Student: The target is a Lipo-like protein with this sequence: MKTIGSVLAIALSTAALINSTTAIAQSPTTATQFSSVSGTVTYRQRIALPPNALVQVQLQDTSKQDTAAVVIGEQIIPTQGRQVPFPFEINYNSNTINPRNTYTVQARIFVDNKLSFINTNSYPVITNGNPNKVEIVVNQVGSSRQPR

The starting binder is an antibody Fv: VH: DVQLQESGPSLVKPSQTLSLTCSVTGDSISLYIWSWIRKFPGNRLEYMGYVFDPTFAIYNPSLKSRISITRDTSKNQYYLDLNSVTTEDTATYYCANGNPKYWGQGTLVTVSA VL: DIVLTQSPATLSVTPGNSVSLSCRASQSIRTFLHWYQQKSHESPRLLIKYASTLESGIPSRFSGSGSGTDFTLSINSVETEDFGMYFCQQSFNLPYTFGGGTKLEIK

Structure prediction before any mutation:
Amino acid sequence: MKTIGSVLAIALSTAALINSTTAIAQSPTTATQFSSVSGTVTYRQRIALPPNALVQVQLQDTSKQDTAAVVIGEQIIPTQGRQVPFPFEINYNSNTINPRNTYTVQARIFVDNKLSFINTNSYPVITNGNPNKVEIVVNQVGSSRQPR
Amino acid sequence: DVQLQESGPSLVKPSQTLSLTCSVTGDSISLYIWSWIRKFPGNRLEYMGYVFDPTFAIYNPSLKSRISITRDTSKNQYYLDLNSVTTEDTATYYCANGNPKYWGQGTLVTVSA
Amino acid sequence: DIVLTQSPATLSVTPGNSVSLSCRASQSIRTFLHWYQQKSHESPRLLIKYASTLESGIPSRFSGSGSGTDFTLSINSVETEDFGMYFCQQSFNLPYTFGGGTKLEIK
Repeated sequence: MKTIGSVLAIALSTAALINSTTAIAQSPTTATQFSSVSGTVTYRQRIALPPNALVQVQLQDTSKQDTAAVVIGEQIIPTQGRQVPFPFEINYNSNTINPRNTYTVQARIFVDNKLSFINTNSYPVITNGNPNKVEIVVNQVGSSRQPR
Repeated sequence: DVQLQESGPSLVKPSQTLSLTCSVTGDSISLYIWSWIRKFPGNRLEYMGYVFDPTFAIYNPSLKSRISITRDTSKNQYYLDLNSVTTEDTATYYCANGNPKYWGQGTLVTVSA
Repeated sequence: DIVLTQSPATLSVTPGNSVSLSCRASQSIRTFLHWYQQKSHESPRLLIKYASTLESGIPSRFSGSGSGTDFTLSINSVETEDFGMYFCQQSFNLPYTFGGGTKLEIK
């Protein structure tokens, strides 16, 4: 099983959310204000990733447990031979945050086009006293998780 | 071995939606990223999309407003929908996986009035 | 988009001789360049991944080299089954792109 291409290093957003912003020379009177969620993606296993590995980090609105999460922002990181930890930074329009909502970060690592690592813990951010910086630990999908 | 087979119409009229199915055998599609690639007359190849699930779908920007790639894991199938086609969409369409390493046989779709 | 320029467009060779095919990228793609062969009425077949890694099952007469913007596919002692189209493809940035192809034909 192999091969992923590089994914464009996009500052933001496959989910096509909101963020139509006019980026203008730097006046403090500009209306839209962005904040960020940042941190790292890592795993604890002593496994080197092949160069085709691809990391996806998503900032999601997970307020409704029984429906698909709404993607607020994402960063796609082609690893290109780099190894964990992978820094990330996802910008979002702070005006769109509902203080009553639950926002989380999800990370996935694809190896040879196959989902290979995903976080199994929740990483809440932004609201309800949660931080804007997190270390995300991902675990291998479907691998031996225990010593024999 | 993984095998991919495209199916769908060979002729589509301009302004209609081109819809194709990729049937996959030999492995489950549920953990893999899949793609559609097309070859135009004159041998130019174009990568159309690179999709895992509804939250991880990356489309060629030239097609972004017209293209949708979806899947049905219970049928082990991928689907391509390309809206508002023109004669410039005439091509051989391949479903693919890997670098890609696995390619379907390809299906020629002609867009003509 | 990253443009891949393949040259020559057509290469005529007598079986038994060796050839080299060129692919040049419009910007650095490091080693994220792959080579495919497509014969008439067949699907493309992956030959080389990541510039120089031979795909399992591909004969050792095929080899790849290069990094950055300049890449080469070499075929030592061309055999009759090697004639067809050869495409390079980059996987450094989306959209992934292909070169225009080189047709390898019998002299």

Where do they meet?

Tutor: All structures and effects here come from computation, not experiment. Numbering is sequential along each chain, and antibody residues are marked heavy or light.

The heavy chain covers target strands bearing Ile76, Phe110 and Leu115, using heavy Leu31, Ile33, Phe52, Phe56 and Ile58. Beside that hydrophobic patch, heavy Asp53 forms a salt bridge with target Arg108. The light chain meets the target loops around Pro51, Asn52 and Gln80. This design is our first baseline.

Student: What does heavy Asp53Ser do?

Tutor: It is predicted to impair binding, so the baseline stays. Serine in this CDR-H2 position cannot supply the negative charge that pairs with target Arg108. That is the likely cause, although the variant cannot be placed reliably on the target.

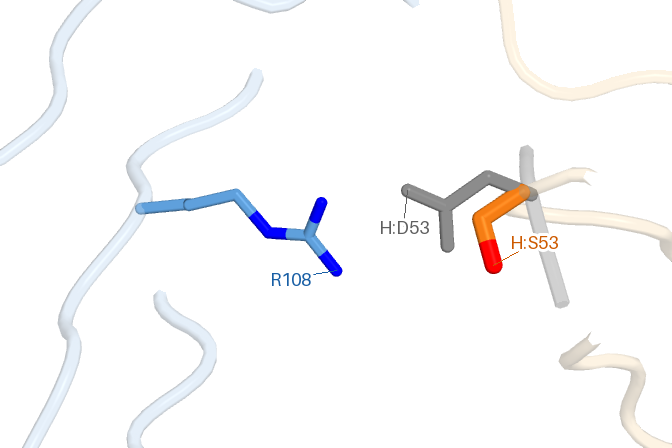
Heavy Asp53Ser near target Arg108, overlaid on the baseline pose, with the old side chain gray, the new one orange and the target blue. Each close-up shows one of several predicted models, with close polar atoms joined by dashes; the text goes by what most predictions agree on, which may be fewer bonds.

Student: And heavy Tyr32Thr, in CDR-H1?

Tutor: The change is predicted to be neutral and is not kept. Tyrosine rests against target Lys114, whereas threonine hydrogen-bonds to it. The pose shifts, heavy Asp27 gains a salt bridge to that lysine, and light Tyr50 loses contact with target Asn52. The gains and losses may cancel.

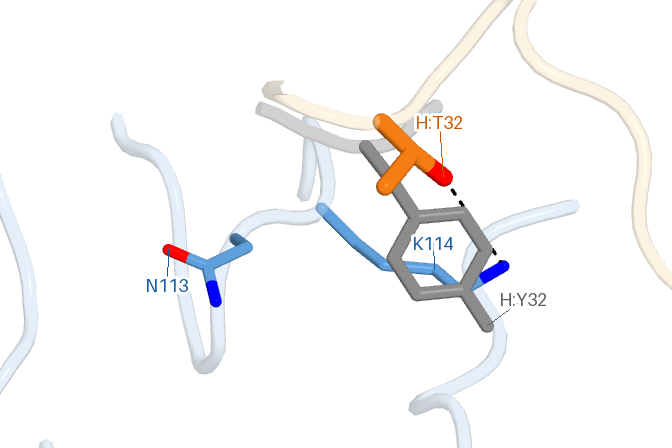
Heavy Tyr32Thr with target Asn113 and Lys114, the old binder overlaid on the new pose.

Student: What about its neighbor, heavy Leu31Ile?

Tutor: Binding is predicted to stay about the same, and leucine remains. In a shifted pose, isoleucine stops packing against target Leu115 but still touches target Lys114. The backbone hydrogen bond to Leu115, which needs no side-chain atoms, also survives, perhaps explaining the tolerance.

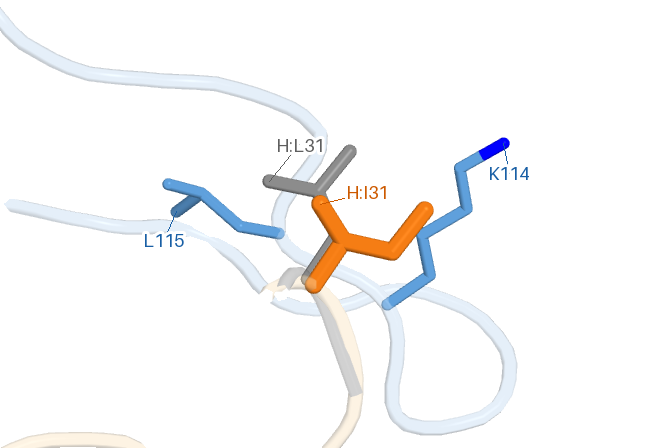
Heavy Leu31Ile beside target Lys114 and Leu115.

Student: How does heavy Ile58Pro/light Asn93Ser fare?

Tutor: The pair is predicted to be deleterious and is dropped. In the baseline, heavy Ile58 lies against target Ile76, while light Asn93 has no consistent partner. Proline could disturb the CDR-H2 backbone, but the variant has no dependable pose, and neither change is tested alone.

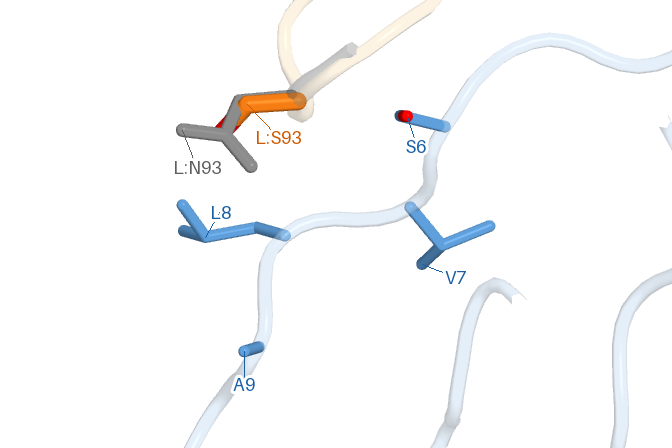
Light Asn93Ser overlaid on the baseline pose, with target Ser6, Val7, Leu8 and Ala9.

Student: What happens with light Phe32Val, in CDR-L1?

Tutor: It is predicted to boost binding greatly, and this variant becomes the baseline. Phenylalanine contacts target Pro51 and Gln80, while valine sits against Pro51 and Asn52. The pose shifts, and light Tyr50 gains a hydrogen bond to target Asp112. The smaller hydrophobic side chain probably lets the light chain settle more comfortably against these loops.

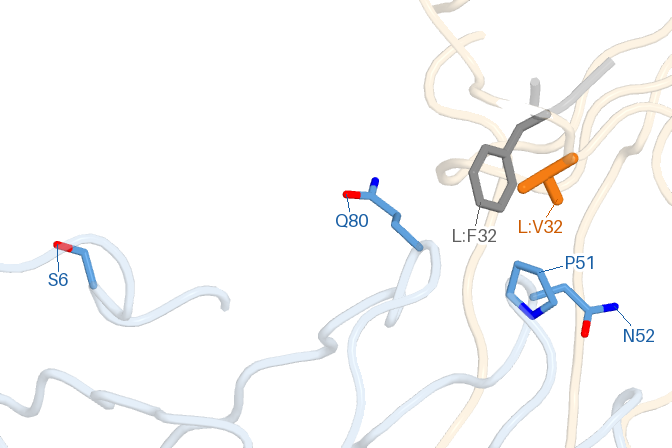
Light Phe32Val with target Pro51, Asn52 and Gln80.

Student: And heavy Phe56Met/Asn99Lys?

Tutor: Together they are predicted to diminish binding, so the baseline holds. Methionine keeps the ring's contacts with target Gln56 and Phe110 but loses Ile76. In CDR-H3, lysine turns a glancing approach into a salt bridge with target Asp112, while heavy Leu31 stops packing against target Leu115. Lost packing may outweigh the new charge pair, but the two changes cannot be separated here.

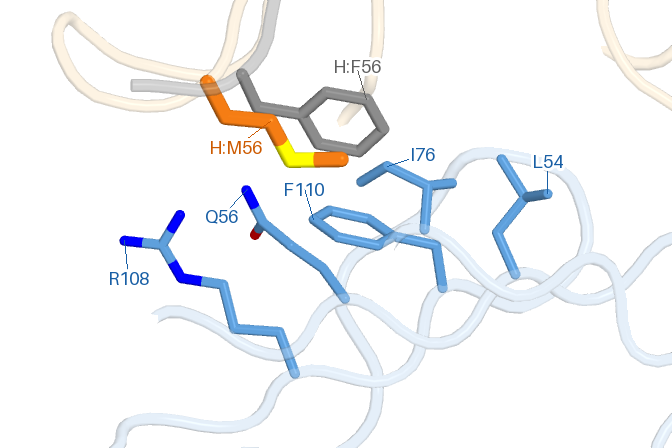
Heavy Phe56Met among target Leu54, Gln56, Ile76, Arg108 and Phe110.

Student: What does heavy Ala57Lys do?

Tutor: It is predicted to be neutral, and alanine stays. Although the position lies between CDR-H2 residues that touch the target, neither side chain makes a lasting contact, so the added charge presumably has nothing to act on.

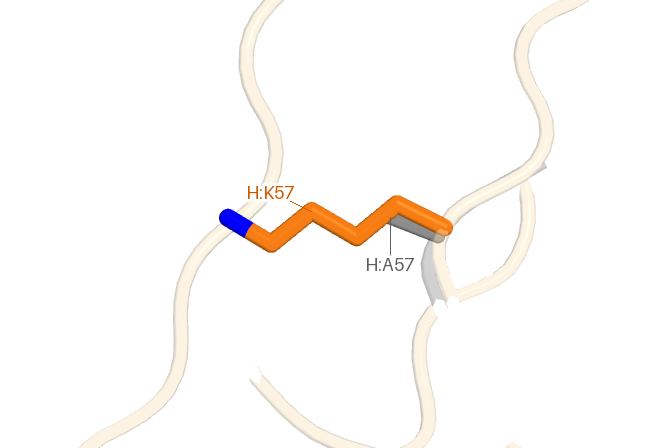
Heavy Ala57Lys, with no target residue near enough to draw.

Student: How about light Tyr50Lys, in CDR-L2?

Tutor: This change is predicted to impair binding and is discarded. In the current baseline, tyrosine lies across target Pro50, Pro51 and Asn52 and hydrogen-bonds to Asn52 and Asp112. Lysine only grazes Pro50. A flexible, charged chain seems a poor substitute for a flat ring that suits prolines and carries a hydroxyl for polar neighbors.

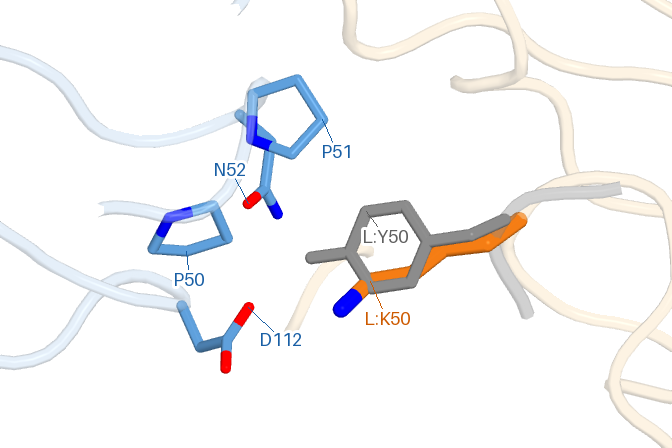
Light Tyr50Lys with target Pro50, Pro51, Asn52 and Asp112.

Student: What about heavy Tyr50Phe/Phe56Met?

Tutor: The pair is predicted to improve binding, and both changes enter the baseline. Heavy Tyr50, initially hydrogen-bonded to target Asn113, has no stable contact by now. Phenylalanine there meets target Leu54, a nonpolar partner that may suit a ring without a hydroxyl. Heavy Met56 again keeps target Gln56 and Phe110 and gives up Ile76. Since methionine appears in both a losing and a winning pair, and never alone, its own effect is unresolved.

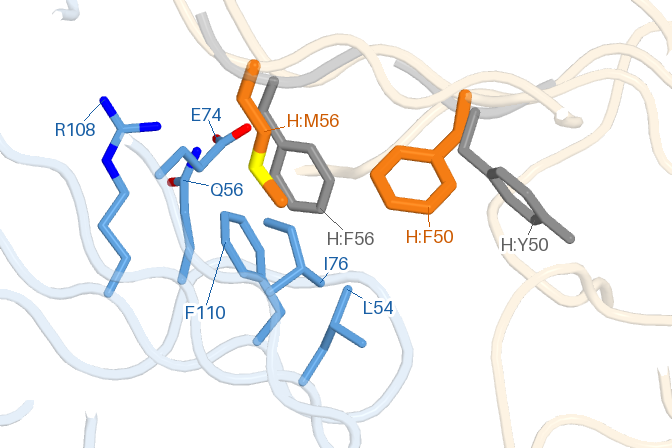
Heavy Tyr50Phe/Phe56Met with target Leu54, Gln56, Ile76 and Phe110.

Student: What does light Val32Phe do in this background?

Tutor: The reversal is predicted to diminish binding, so valine stays. Phenylalanine trades target Asn52 for Gln80, and light Tyr50 loses its hydrogen bonds to target Asn52 and Asp112. Heavy Thr55 gains a backbone hydrogen bond to target Gln56, apparently too little to compensate. This supports the idea that a small residue here helps light Tyr50 engage.

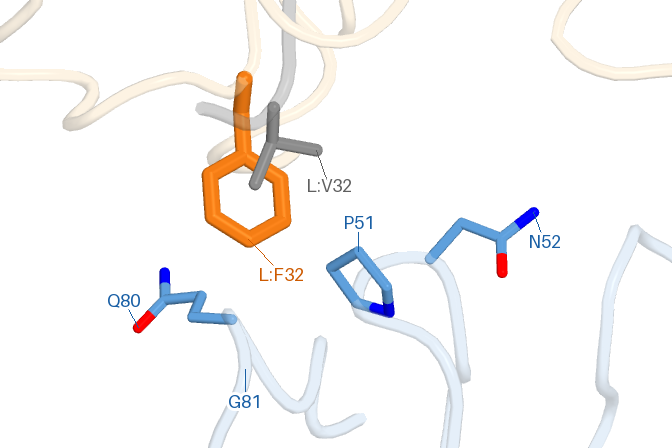
Light Val32Phe beside target Pro51, Asn52, Gln80 and Gly81.

Student: And heavy Ile33Phe/light Val32Trp?

Tutor: That variant is predicted to be strongly deleterious and is set aside. Baseline heavy Ile33 fits against target Phe110 and Asn113, and light Val32 against target Pro51 and Asn52. Large rings might crowd either spot, but without a trustworthy pose or separate variants, neither can be singled out.

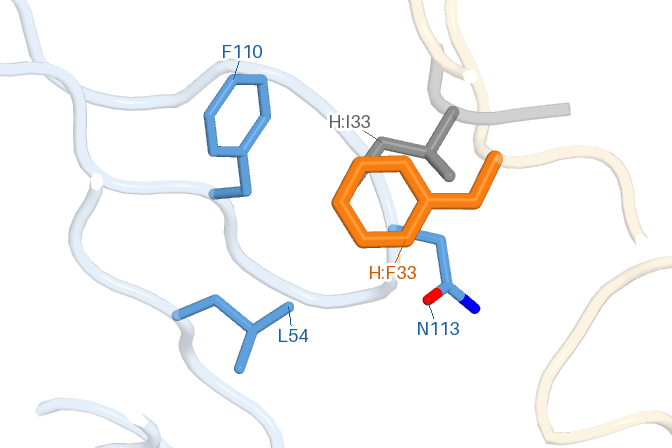
Heavy Ile33Phe with target Leu54, Phe110 and Asn113.

Student: What about light Asn93Asp, in CDR-L3?

Tutor: It is predicted to leave binding essentially unchanged, so it is not adopted. Both residues merely brush target Pro78 and Gln80, neither of which offers a positive charge for aspartate.

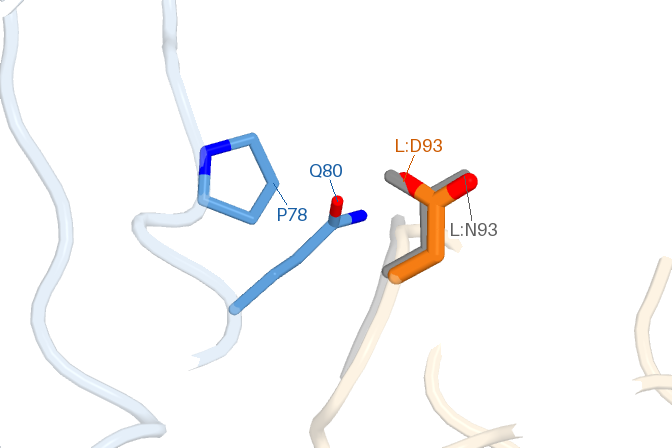
Light Asn93Asp near target Pro78 and Gln80.

Student: How does heavy Asp53Glu fare?

Tutor: It is predicted to impair binding severely, and aspartate stays. The salt bridge to target Arg108 gives way to faint contact with that residue and target Gln56. Heavy Phe52 also loses Arg108, and heavy Thr55 loses its backbone hydrogen bond to target Gln58 and its contact with target Val71. Serine removes the charge, whereas glutamate keeps it but adds a methylene, so the site appears to need both charge and short reach.

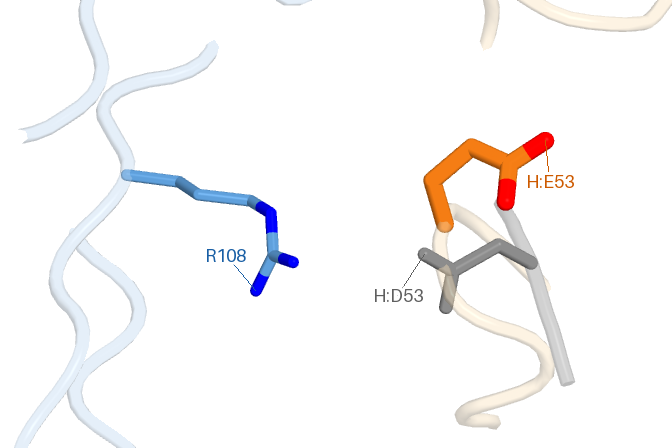
Heavy Asp53Glu beside target Arg108.

Student: And heavy Phe52Pro?

Tutor: Proline is predicted to diminish binding sharply and is rejected. The baseline ring lies against target Arg108, Phe110 and Leu115. The variant's placement is uncertain, but proline would offer much less surface and might distort the loop just before heavy Asp53.

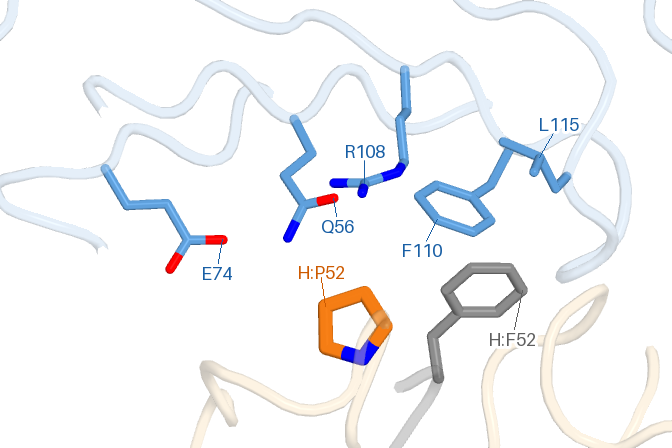
Heavy Phe52Pro with target Arg108, Phe110 and Leu115.

Student: What does heavy Ile33Met do?

Tutor: It is predicted to be beneficial and joins the baseline. Like isoleucine, methionine touches target Phe110 and Asn113 and shares a backbone hydrogen bond with the latter. Elsewhere, heavy Thr55 gains a backbone hydrogen bond to target Gln56, and heavy Met56 reaches target Ile76. However, heavy Leu31 loses target Lys114 and its backbone bond to Leu115, and heavy Phe52 loses target Arg108. A flexible, unbranched side chain may let CDR-H2 seat better, though this mixed exchange does not clearly explain the gain.

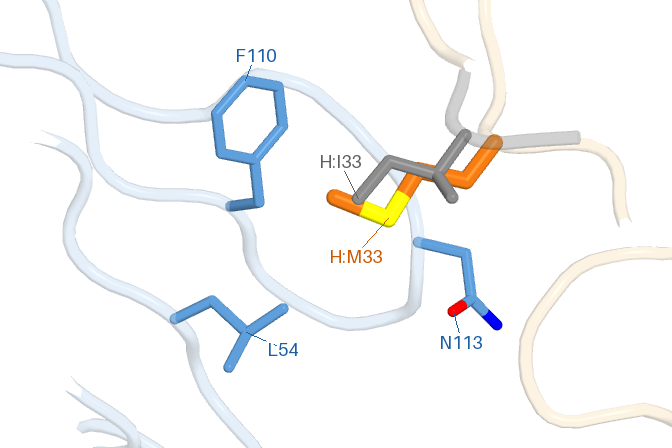
Heavy Ile33Met with target Leu54, Phe110 and Asn113.

Student: What about light Asn93Asp on this baseline?

Tutor: It is again predicted to be neutral, and asparagine remains. Aspartate now hydrogen-bonds to target Gln80, which asparagine only skims. Light Tyr50 gains a hydrogen bond to target Asp112 but loses contact with target Pro51, so added hydrogen bonds need not mean a net gain.

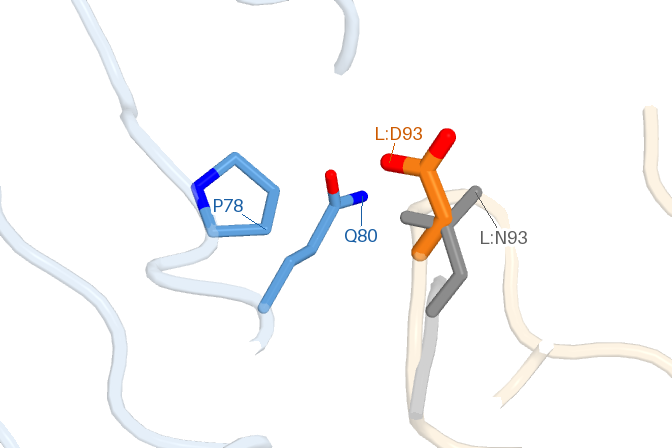
Light Asn93Asp alongside target Pro78 and Gln80.

Student: And heavy Tyr32Trp?

Tutor: It is predicted to impair binding, so tyrosine stays. Either ring rests against target Lys114. Heavy Leu31 regains its backbone bond to target Leu115, heavy Phe52 regains target Arg108, and light Val32 regains target Asn52. These contacts do not account for the decline.

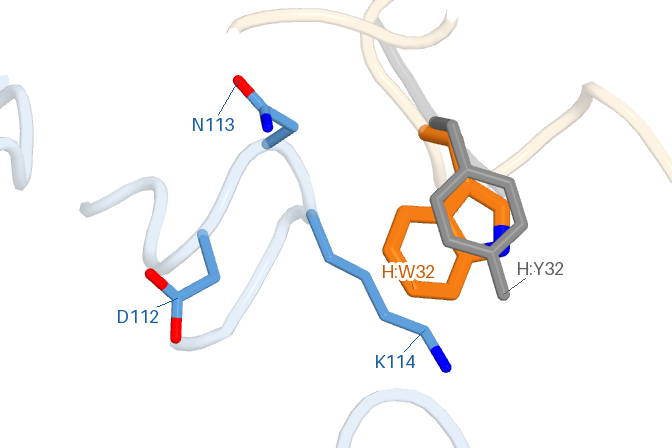
Heavy Tyr32Trp with target Asp112, Asn113 and Lys114.

Student: Which design comes out best overall?

Tutor: The one carrying heavy Ile33Met/Tyr50Phe/Phe56Met and light Phe32Val. Together these changes are predicted to improve binding greatly over the start, and the interface is modelled with confidence.

Its sequence is: VH: DVQLQESGPSLVKPSQTLSLTCSVTGDSISLYMWSWIRKFPGNRLEYMGFVFDPTMAIYNPSLKSRISITRDTSKNQYYLDLNSVTTEDTATYYCANGNPKYWGQGTLVTVSA VL: DIVLTQSPATLSVTPGNSVSLSCRASQSIRTVLHWYQQKSHESPRLLIKYASTLESGIPSRFSGSGSGTDFTLSINSVETEDFGMYFCQQSFNLPYTFGGGTKLEIK

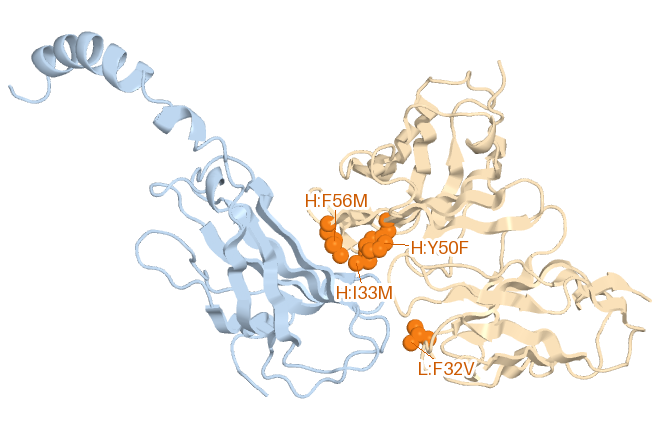
The whole final complex, with the target pale blue, the binder pale orange and the side chains that differ from the start as orange spheres.

Student: So what does this target want from a binder?

Tutor: The predictions favor hydrophobic cover over target Leu54, Ile76, Phe110 and Leu115, supplied by heavy Met33, Phe50, Phe52, Met56 and Ile58. Beside it, they favor a short acid, heavy Asp53, against target Arg108, with heavy Thr55 hydrogen-bonding to target Gln56, Gln58 and Arg108. At the target's Pro51 and Asn52 loop, they prefer a small hydrophobic residue, light Val32, together with the ring and hydroxyl of light Tyr50.

They argue against neutralizing or lengthening heavy Asp53, and against proline at heavy 52, tryptophan at heavy 32, a bulky ring at light 32 and lysine at light 50. Heavy Pro58, Phe33 and Lys99 are suspect, but only from paired changes. The substitutions tried alone at heavy 31, heavy 57 and light 93 make little predicted difference. Overall, the predictions seem to favor side chains of fitting size and reach over simply adding contacts.